Editing an antibody Fv against a sigma-70 region 4 domain protein

The target is the RNA polymerase sigma-70 region 4 domain-containing protein of Streptomyces carminius.

Target sequence: MPAAYAAFCAPRRDVYTRYVAVRLGCRQLGEELAQAALGDLAMVWSEALQSASPAALAWNLLRSRIAARSSCSRGKGLHRVLPADQADALTLRYRVGVPLGQAADLLGISDREMAALVRTALRGLTDPACIS

Starting Fv, numbered sequentially along each chain: VH: EVKLHQSGAELVNPGASVKISCKAPGYTSIIFAMEWVKQRPGHGLEWIGEIAMSSGFANYNEKFKDKATFTADTSSNTAYMQLSSLTSDDSAVYYCAKTNVLYWGQGTTVTVSS VL: DIELTQSPSSMYASLGERVTITCKASQDIDLLLNWFQQKPGKSPKTLIYHADDLADGVPSRFSGSGSGQDYSLIISSLEFEDMGIYYCLQFFQEPNTFGGGTKLELK

In silico complex, binder last:
Amino acid sequence: MPAAYAAFCAPRRDVYTRYVAVRLGCRQLGEELAQAALGDLAMVWSEALQSASPAALAWNLLRSRIAARSSCSRGKGLHRVLPADQADALTLRYRVGVPLGQAADLLGISDREMAALVRTALRGLTDPACIS
Amino acid sequence: EVKLHQSGAELVNPGASVKISCKAPGYTSIIFAMEWVKQRPGHGLEWIGEIAMSSGFANYNEKFKDKATFTADTSSNTAYMQLSSLTSDDSAVYYCAKTNVLYWGQGTTVTVSS
Amino acid sequence: DIELTQSPSSMYASLGERVTITCKASQDIDLLLNWFQQKPGKSPKTLIYHADDLADGVPSRFSGSGSGQDYSLIISSLEFEDMGIYYCLQFFQEPNTFGGGTKLELK
Repeated sequence: MPAAYAAFCAPRRDVYTRYVAVRLGCRQLGEELAQAALGDLAMVWSEALQSASPAALAWNLLRSRIAARSSCSRGKGLHRVLPADQADALTLRYRVGVPLGQAADLLGISDREMAALVRTALRGLTDPACIS
Repeated sequence: EVKLHQSGAELVNPGASVKISCKAPGYTSIIFAMEWVKQRPGHGLEWIGEIAMSSGFANYNEKFKDKATFTADTSSNTAYMQLSSLTSDDSAVYYCAKTNVLYWGQGTTVTVSS
Repeated sequence: DIELTQSPSSMYASLGERVTITCKASQDIDLLLNWFQQKPGKSPKTLIYHADDLADGVPSRFSGSGSGQDYSLIISSLEFEDMGIYYCLQFFQEPNTFGGGTKLELK
């Protein structure tokens, strides 16, 4: 229980911080919201272990913390012009700068699903309707 | 027409270091990664790695992690690759390319003298 | 590392001929594959991205197809300007890797 939770959180704390920092432009919020989301996960750890993907559940807790802190979080940058999953994929891959496999693990999806998100998102950004 | 501009050719001594620049024009893309590629006759094209311009975070091909170091200056849209401890095997043309190798720079020839 | 095997390594073709160049990956790469052309003394130029999307400014005689491990670049009617070396690149799994190249020469 505490060991499994700690092992899950250890590799995620830094990258969650970096994701929030990139998305909100503030490292201190990154640290605060990453810790808060992992704290939320501790409260539901048993349910997370029985879920289809503890990583996906944890990621959704992080999204909830971002949404609660900022009324405009989904309306900024990539999240203004792309569906949330696609915006997260591009943010992790190209703004935070993590490899595709690590980004897939963070989102709790397969590498194939991540590849599809990245491919679709990049096509969406080159669409004149999305650019103008 | 290619919009990425790389620094000029380098002739360097073994054991030295060299720093290659790659400048992109002003562009409002929300995502911006700079890729680096090595080309030698008989060895084809090799991906060295990439750097996310907004965060400065770099991902290296393991083969090059002790050879190449990437940095970025977002205010000038310029990426840099430093090659260290140069040997004759490092003599090559080095390219930069924008996100997923969509646009290529003109190349920078590095020649390591013997 | 994902290995990309291009075939043929070189070929001769006549003007107007349909040319097919293949790129086989050592595992599924789920359409994350680009094609490039390099003419002598020049930097590579992107032709096809995401297996089948034609890059801006590239003539419509070029097309890409494939899925899984097997991908093809097709030139429907060869023109003089199409001579050069063609490469594939996968970016599904790091390190990104290139195929060995296919040299296309006029017969």

All structures and effects on binding below are computed from predicted models of the interface, and none is measured.

1. Light Leu31, in CDR-L1, rests against target Arg119. What does p.Leu31Gly do? Prediction: The calculation strongly disfavors it, and the starting design remains the reference. The mutant cannot be placed reliably on the target. Glycine probably removes useful packing against the arginine's hydrocarbon stem and may loosen the loop.

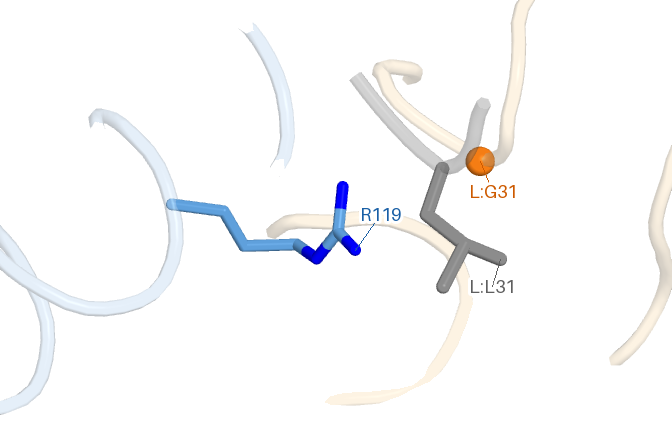
Light p.Leu31Gly overlaid on the reference pose near Arg119, with the old side chain gray, the new orange and target residues blue. In every panel, a dashed line is a polar contact in that particular model; the text counts only contacts that most of the models share.

2. Light Asp53, in CDR-L2, forms a salt bridge with target Arg123. How does p.Asp53Glu compare? Prediction: It is expected to reduce affinity sharply, and no dependable pose emerges. The charge is unchanged, so the extra methylene may put the carboxylate in the wrong place.

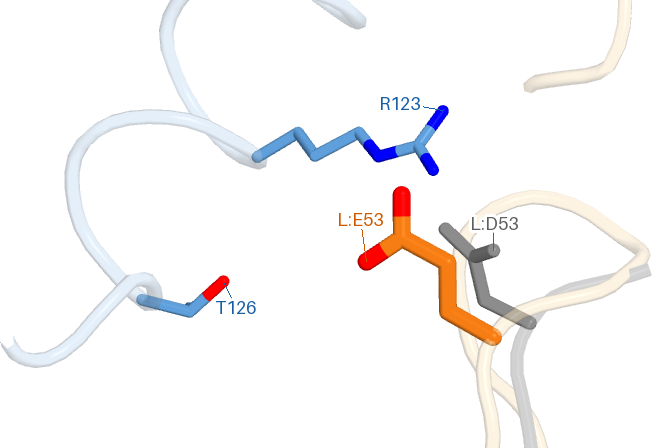
Light p.Asp53Glu with target Arg123 and Thr126.

3. What if light p.Leu31Asp puts an acid where leucine meets target Arg119? Prediction: The effect is strongly negative, with the binding arrangement uncertain. Together with the glycine result, this suggests that nonpolar bulk matters more here than an opposite charge.

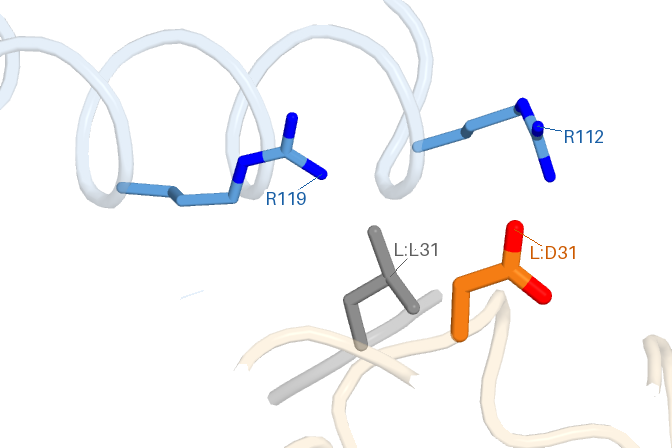
Light p.Leu31Asp with target Arg112 and Arg119.

4. Heavy Asn59, in CDR-H2, hydrogen-bonds to the backbone of target Gly97. What follows from p.Asn59His? Prediction: Affinity is expected to stay about the same, and the edit is not kept. Histidine leans on target Pro99 instead, perhaps trading the hydrogen bond for packing of similar value.

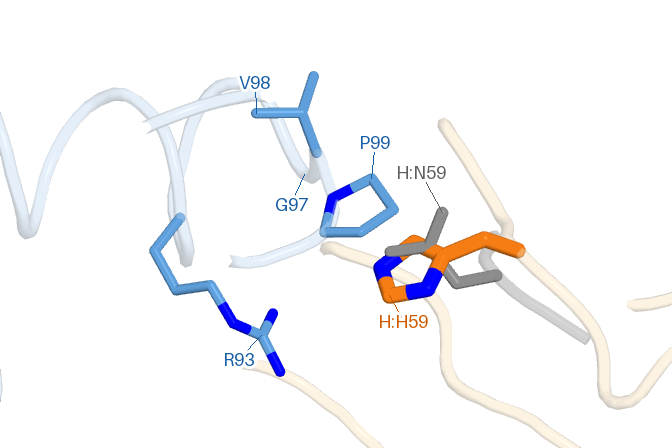
Heavy p.Asn59His with target Arg93, Gly97, Val98 and Pro99.

5. Heavy Ile31, in CDR-H1, contacts target Leu78, Leu90, Tyr94 and Leu125, while heavy Phe57 and Asn59 meet target Gly97. How do heavy p.Ile31Val, p.Phe57Tyr and p.Asn59Asp fare together? Prediction: They are predicted to destabilize the complex greatly, leaving no credible pose. Valine may underfill the hydrophobic patch, but no single edit can be blamed.

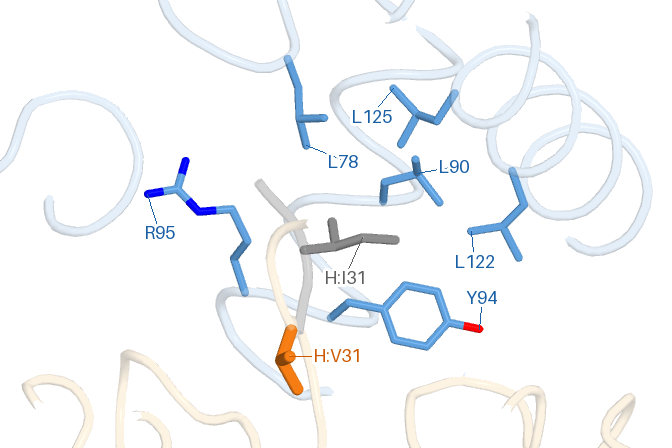
Heavy p.Ile31Val overlaid on the reference pose near target Leu78, Leu90, Tyr94 and Leu125.

6. Heavy Ser55 hydrogen-bonds to the backbone of target Arg95 and Val96. Light framework residue Tyr49 grazes target Thr126, and light Asp53 pairs with target Arg123. What do heavy p.Ser55Asn, light p.Tyr49Arg and light p.Asp53Ser do together? Prediction: This mutant is heavily disfavored by the calculation, and its position is unresolved. Losing an acid and adding a cation near an arginine-rich helix could hurt, as could disturbing the serine's bonds.

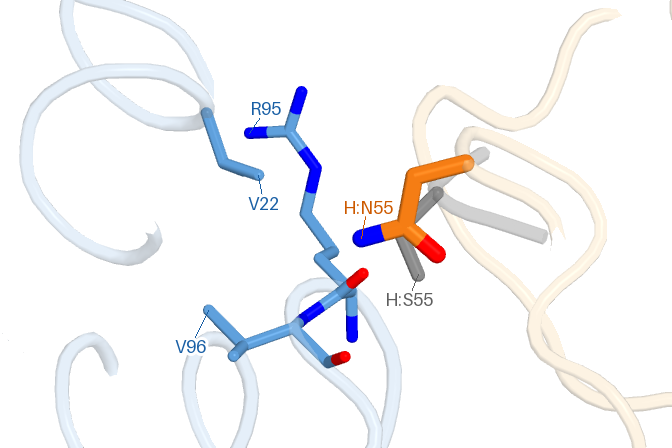
Heavy p.Ser55Asn overlaid on the reference pose near target Val22, Arg95 and Val96.

7. Light Asp28 pairs with target Arg112, light Leu31 contacts target Arg119, and light His50 contacts target Arg119 and Leu122. What is the effect of light p.Asp28Glu, p.Leu31Tyr and p.His50Tyr? Prediction: A large drop in affinity is expected, with no trustworthy pose. Two tyrosines might crowd Arg119, though the three edits are not separated.

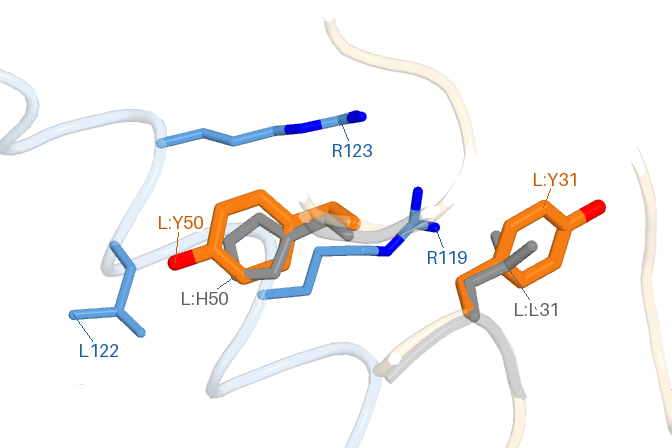
Light p.His50Tyr and p.Leu31Tyr with target Arg119, Leu122 and Arg123.

8. Light Tyr49 only brushes target Thr126. What does p.Tyr49His do alone? Prediction: The effect is strongly negative, and the model settles on no clear arrangement. So faint a contact does not explain this; the tyrosine may support the neighboring loops.

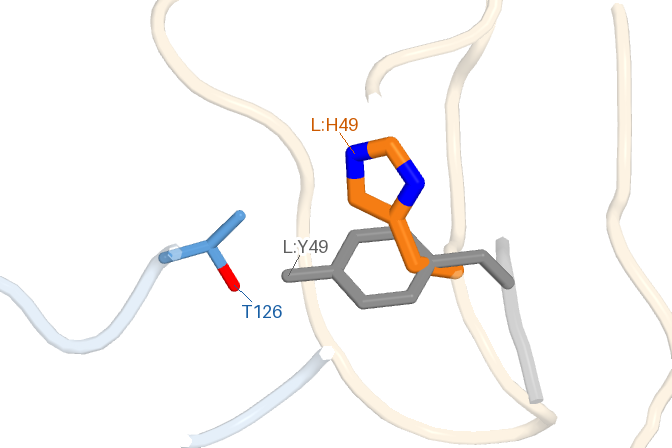
Light p.Tyr49His with target Thr126.

9. Heavy Ser54, in CDR-H2, makes marginal contact with target Arg95. How does p.Ser54Ala fare? Prediction: The calculation favors it, and it becomes the reference. Alanine nestles against Arg95, where a methyl may suit the arginine's stem better than a hydroxyl. Farther away, light His50 gains a backbone hydrogen bond and light Asp52 a salt bridge with target Arg119, and light Asp53 adds packing against target Arg123. Heavy Asn100 loses its contacts with target Tyr94.

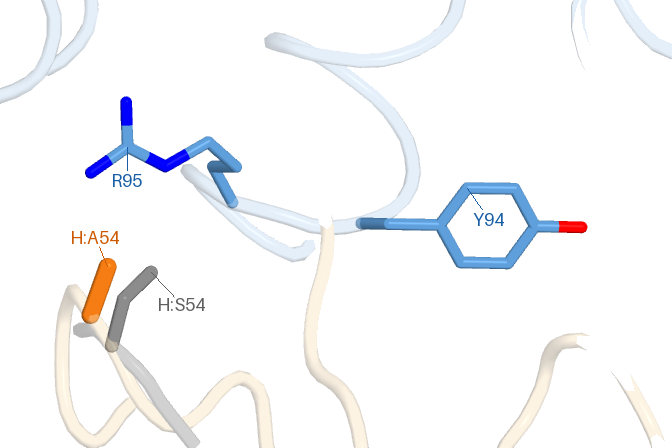
Heavy p.Ser54Ala with target Tyr94 and Arg95.

10. Light Leu31 still lies against target Arg119. What does p.Leu31Gly do in this background? Prediction: Again it is predicted to destabilize the complex severely, without a reliable pose. The leucine's packing appears to matter in both backgrounds.

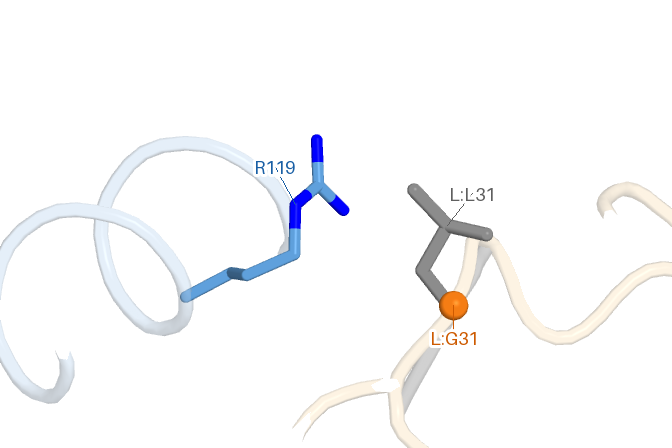
Light p.Leu31Gly with target Arg119.

11. Light Asp30, in CDR-L1, touches target Arg112 and forms a salt bridge with it. What happens with p.Asp30Tyr? Prediction: It is expected to enhance affinity greatly and is carried forward. Tyrosine covers both Arg112 and target Ala115, and heavy Asn100 regains its hydrogen bond to target Tyr94. A broad ring against the helix probably offers more than an exposed ion pair that competes with water.

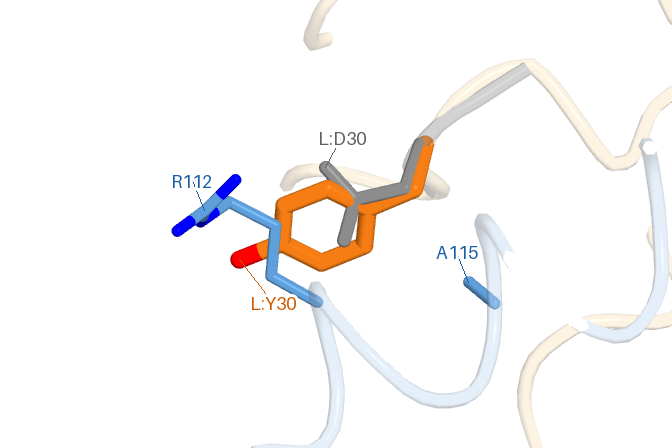
Light p.Asp30Tyr with target Arg112 and Ala115.

12. Heavy Ala52 contacts target Arg95, light Tyr30 covers target Arg112 and Ala115, and light Tyr49 has no consistent target contact. What comes of heavy p.Ala52Ser with light p.Tyr30Arg and p.Tyr49Arg? Prediction: The effect is sharply negative, and the pose is undetermined. Repulsion between new arginines and the target's own is plausible, but lost packing or framework support could also contribute.

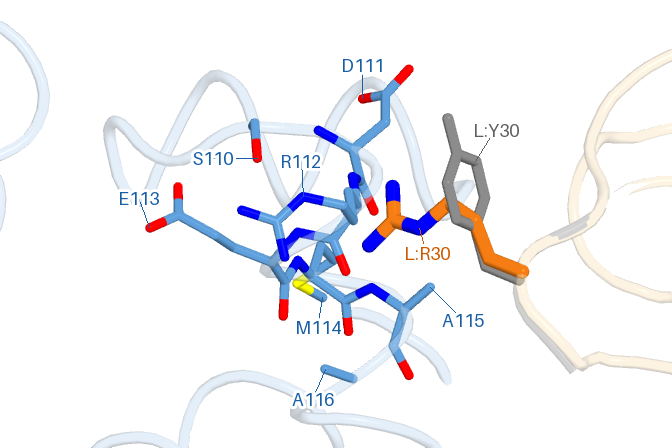
Light p.Tyr30Arg overlaid on the reference pose beside target Ser110 through Ala116.

13. Heavy Phe57, in CDR-H2, now rests against target Arg18. How does p.Phe57Asn compare? Prediction: The calculation is essentially indifferent, so the reference stands. Asparagine hydrogen-bonds to the backbone of target Gly97, apparently offsetting the lost ring. Heavy Phe32 picks up target Leu78 and Tyr94, while heavy Ile31 loses Tyr94.

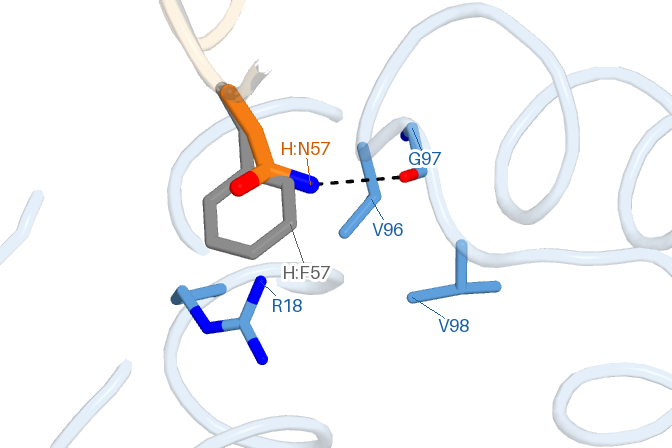
Heavy p.Phe57Asn with target Arg18, Val96, Gly97 and Val98.

14. Heavy Ala33 skims target Tyr94, and heavy Phe57 contacts target Arg18. Light Glu94, in CDR-L3, pairs with target Arg93 and touches target Pro99. What do heavy p.Ala33Gln, heavy p.Phe57Asn and light p.Glu94Leu do together? Prediction: They are predicted to stabilize the complex, and all three enter the reference. Heavy Gln33 reaches the Arg93 backbone and lies against Tyr94, heavy Asn57 bonds to the target Gly97 backbone, and light Leu94 keeps Pro99 without the salt bridge. Since Asn57 alone was neutral, the gain probably involves one or both of the other edits.

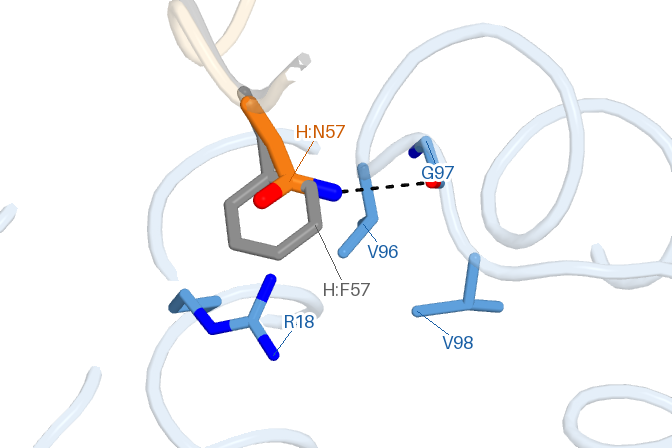
Heavy p.Phe57Asn in the combined mutant, with target Arg18, Val96, Gly97 and Val98.

15. Heavy Ile30 contacts target Gly77 and Leu78 and makes a backbone hydrogen bond to target Arg95. Heavy Gln33 and Asn57 bond to the backbone of target Arg93 and Gly97, respectively. What about heavy p.Ile30Leu, p.Gln33Leu and p.Asn57Phe? Prediction: Little change in affinity is expected, and none is retained. Heavy Leu30 preserves the isoleucine's contacts, Leu33 touches only target Tyr94, and Phe57 returns to target Arg18. A new backbone bond between heavy Phe32 and target Tyr94 may help offset the lost hydrogen bonds.

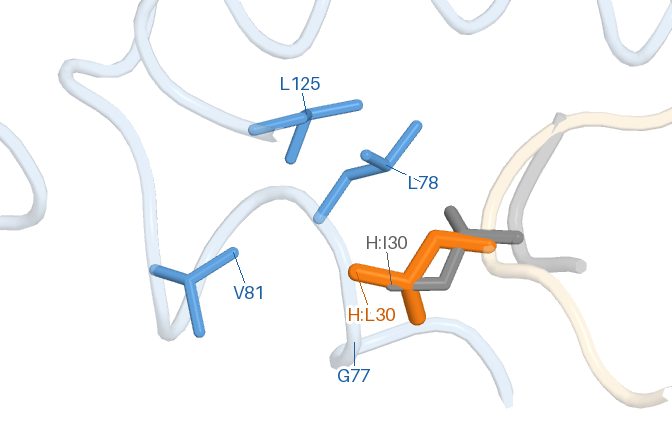
Heavy p.Ile30Leu with target Gly77, Leu78, Val81 and Leu125.

16. Light Leu94 sits against target Pro99. What does p.Leu94Ile do? Prediction: The effect is roughly neutral, and leucine stays. Isoleucine makes the same contact, suggesting that the proline accepts either branching pattern.

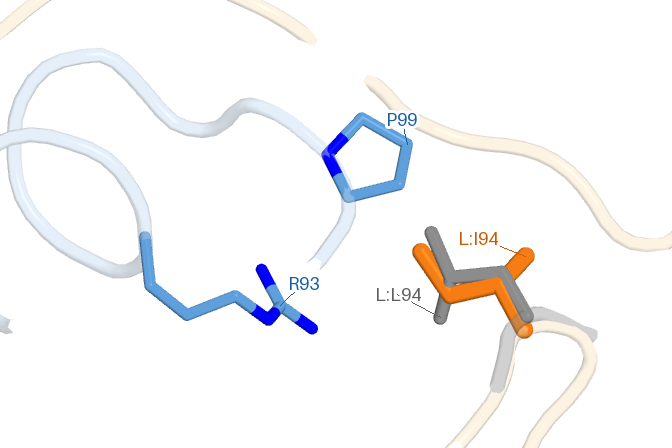
Light p.Leu94Ile with target Arg93 and Pro99.

17. Light Leu32, in CDR-L1, contacts target Ala115 and Arg119. How does p.Leu32Val fare? Prediction: It is disfavored by the calculation and is dropped. Valine scarcely reaches Ala115, and light Tyr30, His50 and Asp53 lose packing against target Ala115, Leu122 and Arg123, respectively. New contacts from heavy Gln33, heavy Asn59 and light Asp52 do not compensate. The shorter side chain probably loosens the fit along this helix.

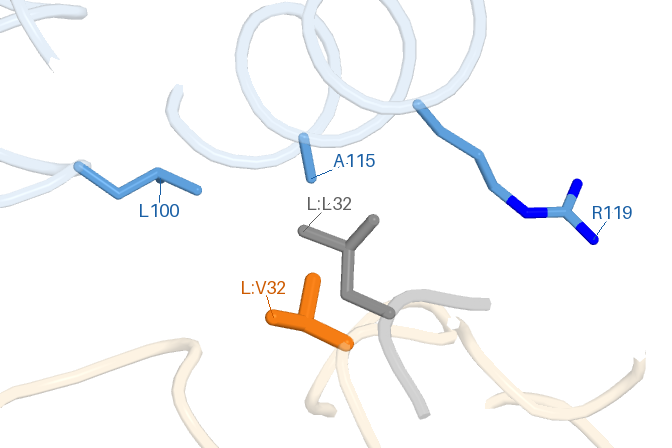
Light p.Leu32Val with target Leu100, Ala115 and Arg119.

The best design is mutant 14, carrying heavy p.Ala33Gln, p.Ser54Ala and p.Phe57Asn with light p.Asp30Tyr and p.Glu94Leu. Its interface is modelled with confidence, and its predicted affinity is far above that of the start.

Final sequence: VH: EVKLHQSGAELVNPGASVKISCKAPGYTSIIFQMEWVKQRPGHGLEWIGEIAMASGNANYNEKFKDKATFTADTSSNTAYMQLSSLTSDDSAVYYCAKTNVLYWGQGTTVTVSS VL: DIELTQSPSSMYASLGERVTITCKASQDIYLLLNWFQQKPGKSPKTLIYHADDLADGVPSRFSGSGSGQDYSLIISSLEFEDMGIYYCLQFFQLPNTFGGGTKLELK

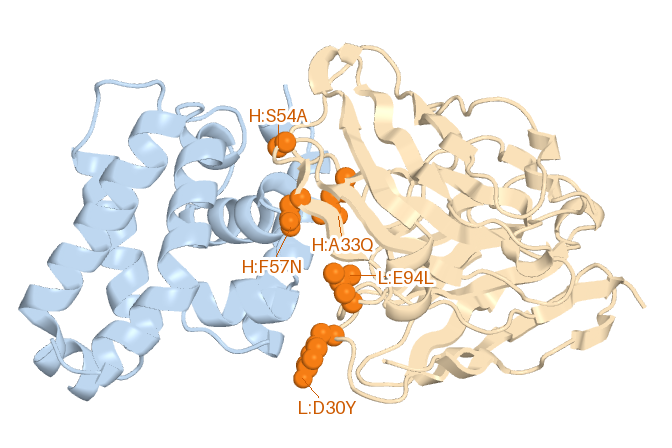
The final complex, with the target pale blue, the binder pale orange and side chains that differ from the start as orange spheres.

Along the target helix bearing Arg112, Ala115, Arg119 and Arg123, the predictions favor packing against the arginines as well as pairing with them. That means tyrosine at light 30, leucines at light 31 and 32, and the short acid Asp53, with light His50 and Asp52 also engaging Arg119.

Around target Arg93 to Gly97, they favor alanine at heavy 54. In the best model, heavy Gln33, Ser55, Asn57 and Asn59 bond to target backbone, heavy Glu50 pairs with Arg93, and heavy Ile31, Thr99 and Asn100 meet Tyr94. Heavy Ile30 and Ile31 cover target Leu78. There is latitude at heavy 57 (asparagine or phenylalanine), heavy 59 (asparagine or histidine) and light 94 (leucine or isoleucine).

The predictions argue against shrinking light Leu31 or Leu32, making light 31 acidic, lengthening light Asp53 or replacing light Tyr49. Adding arginines near the basic helix also looks unfavorable, though that evidence comes only from combined edits.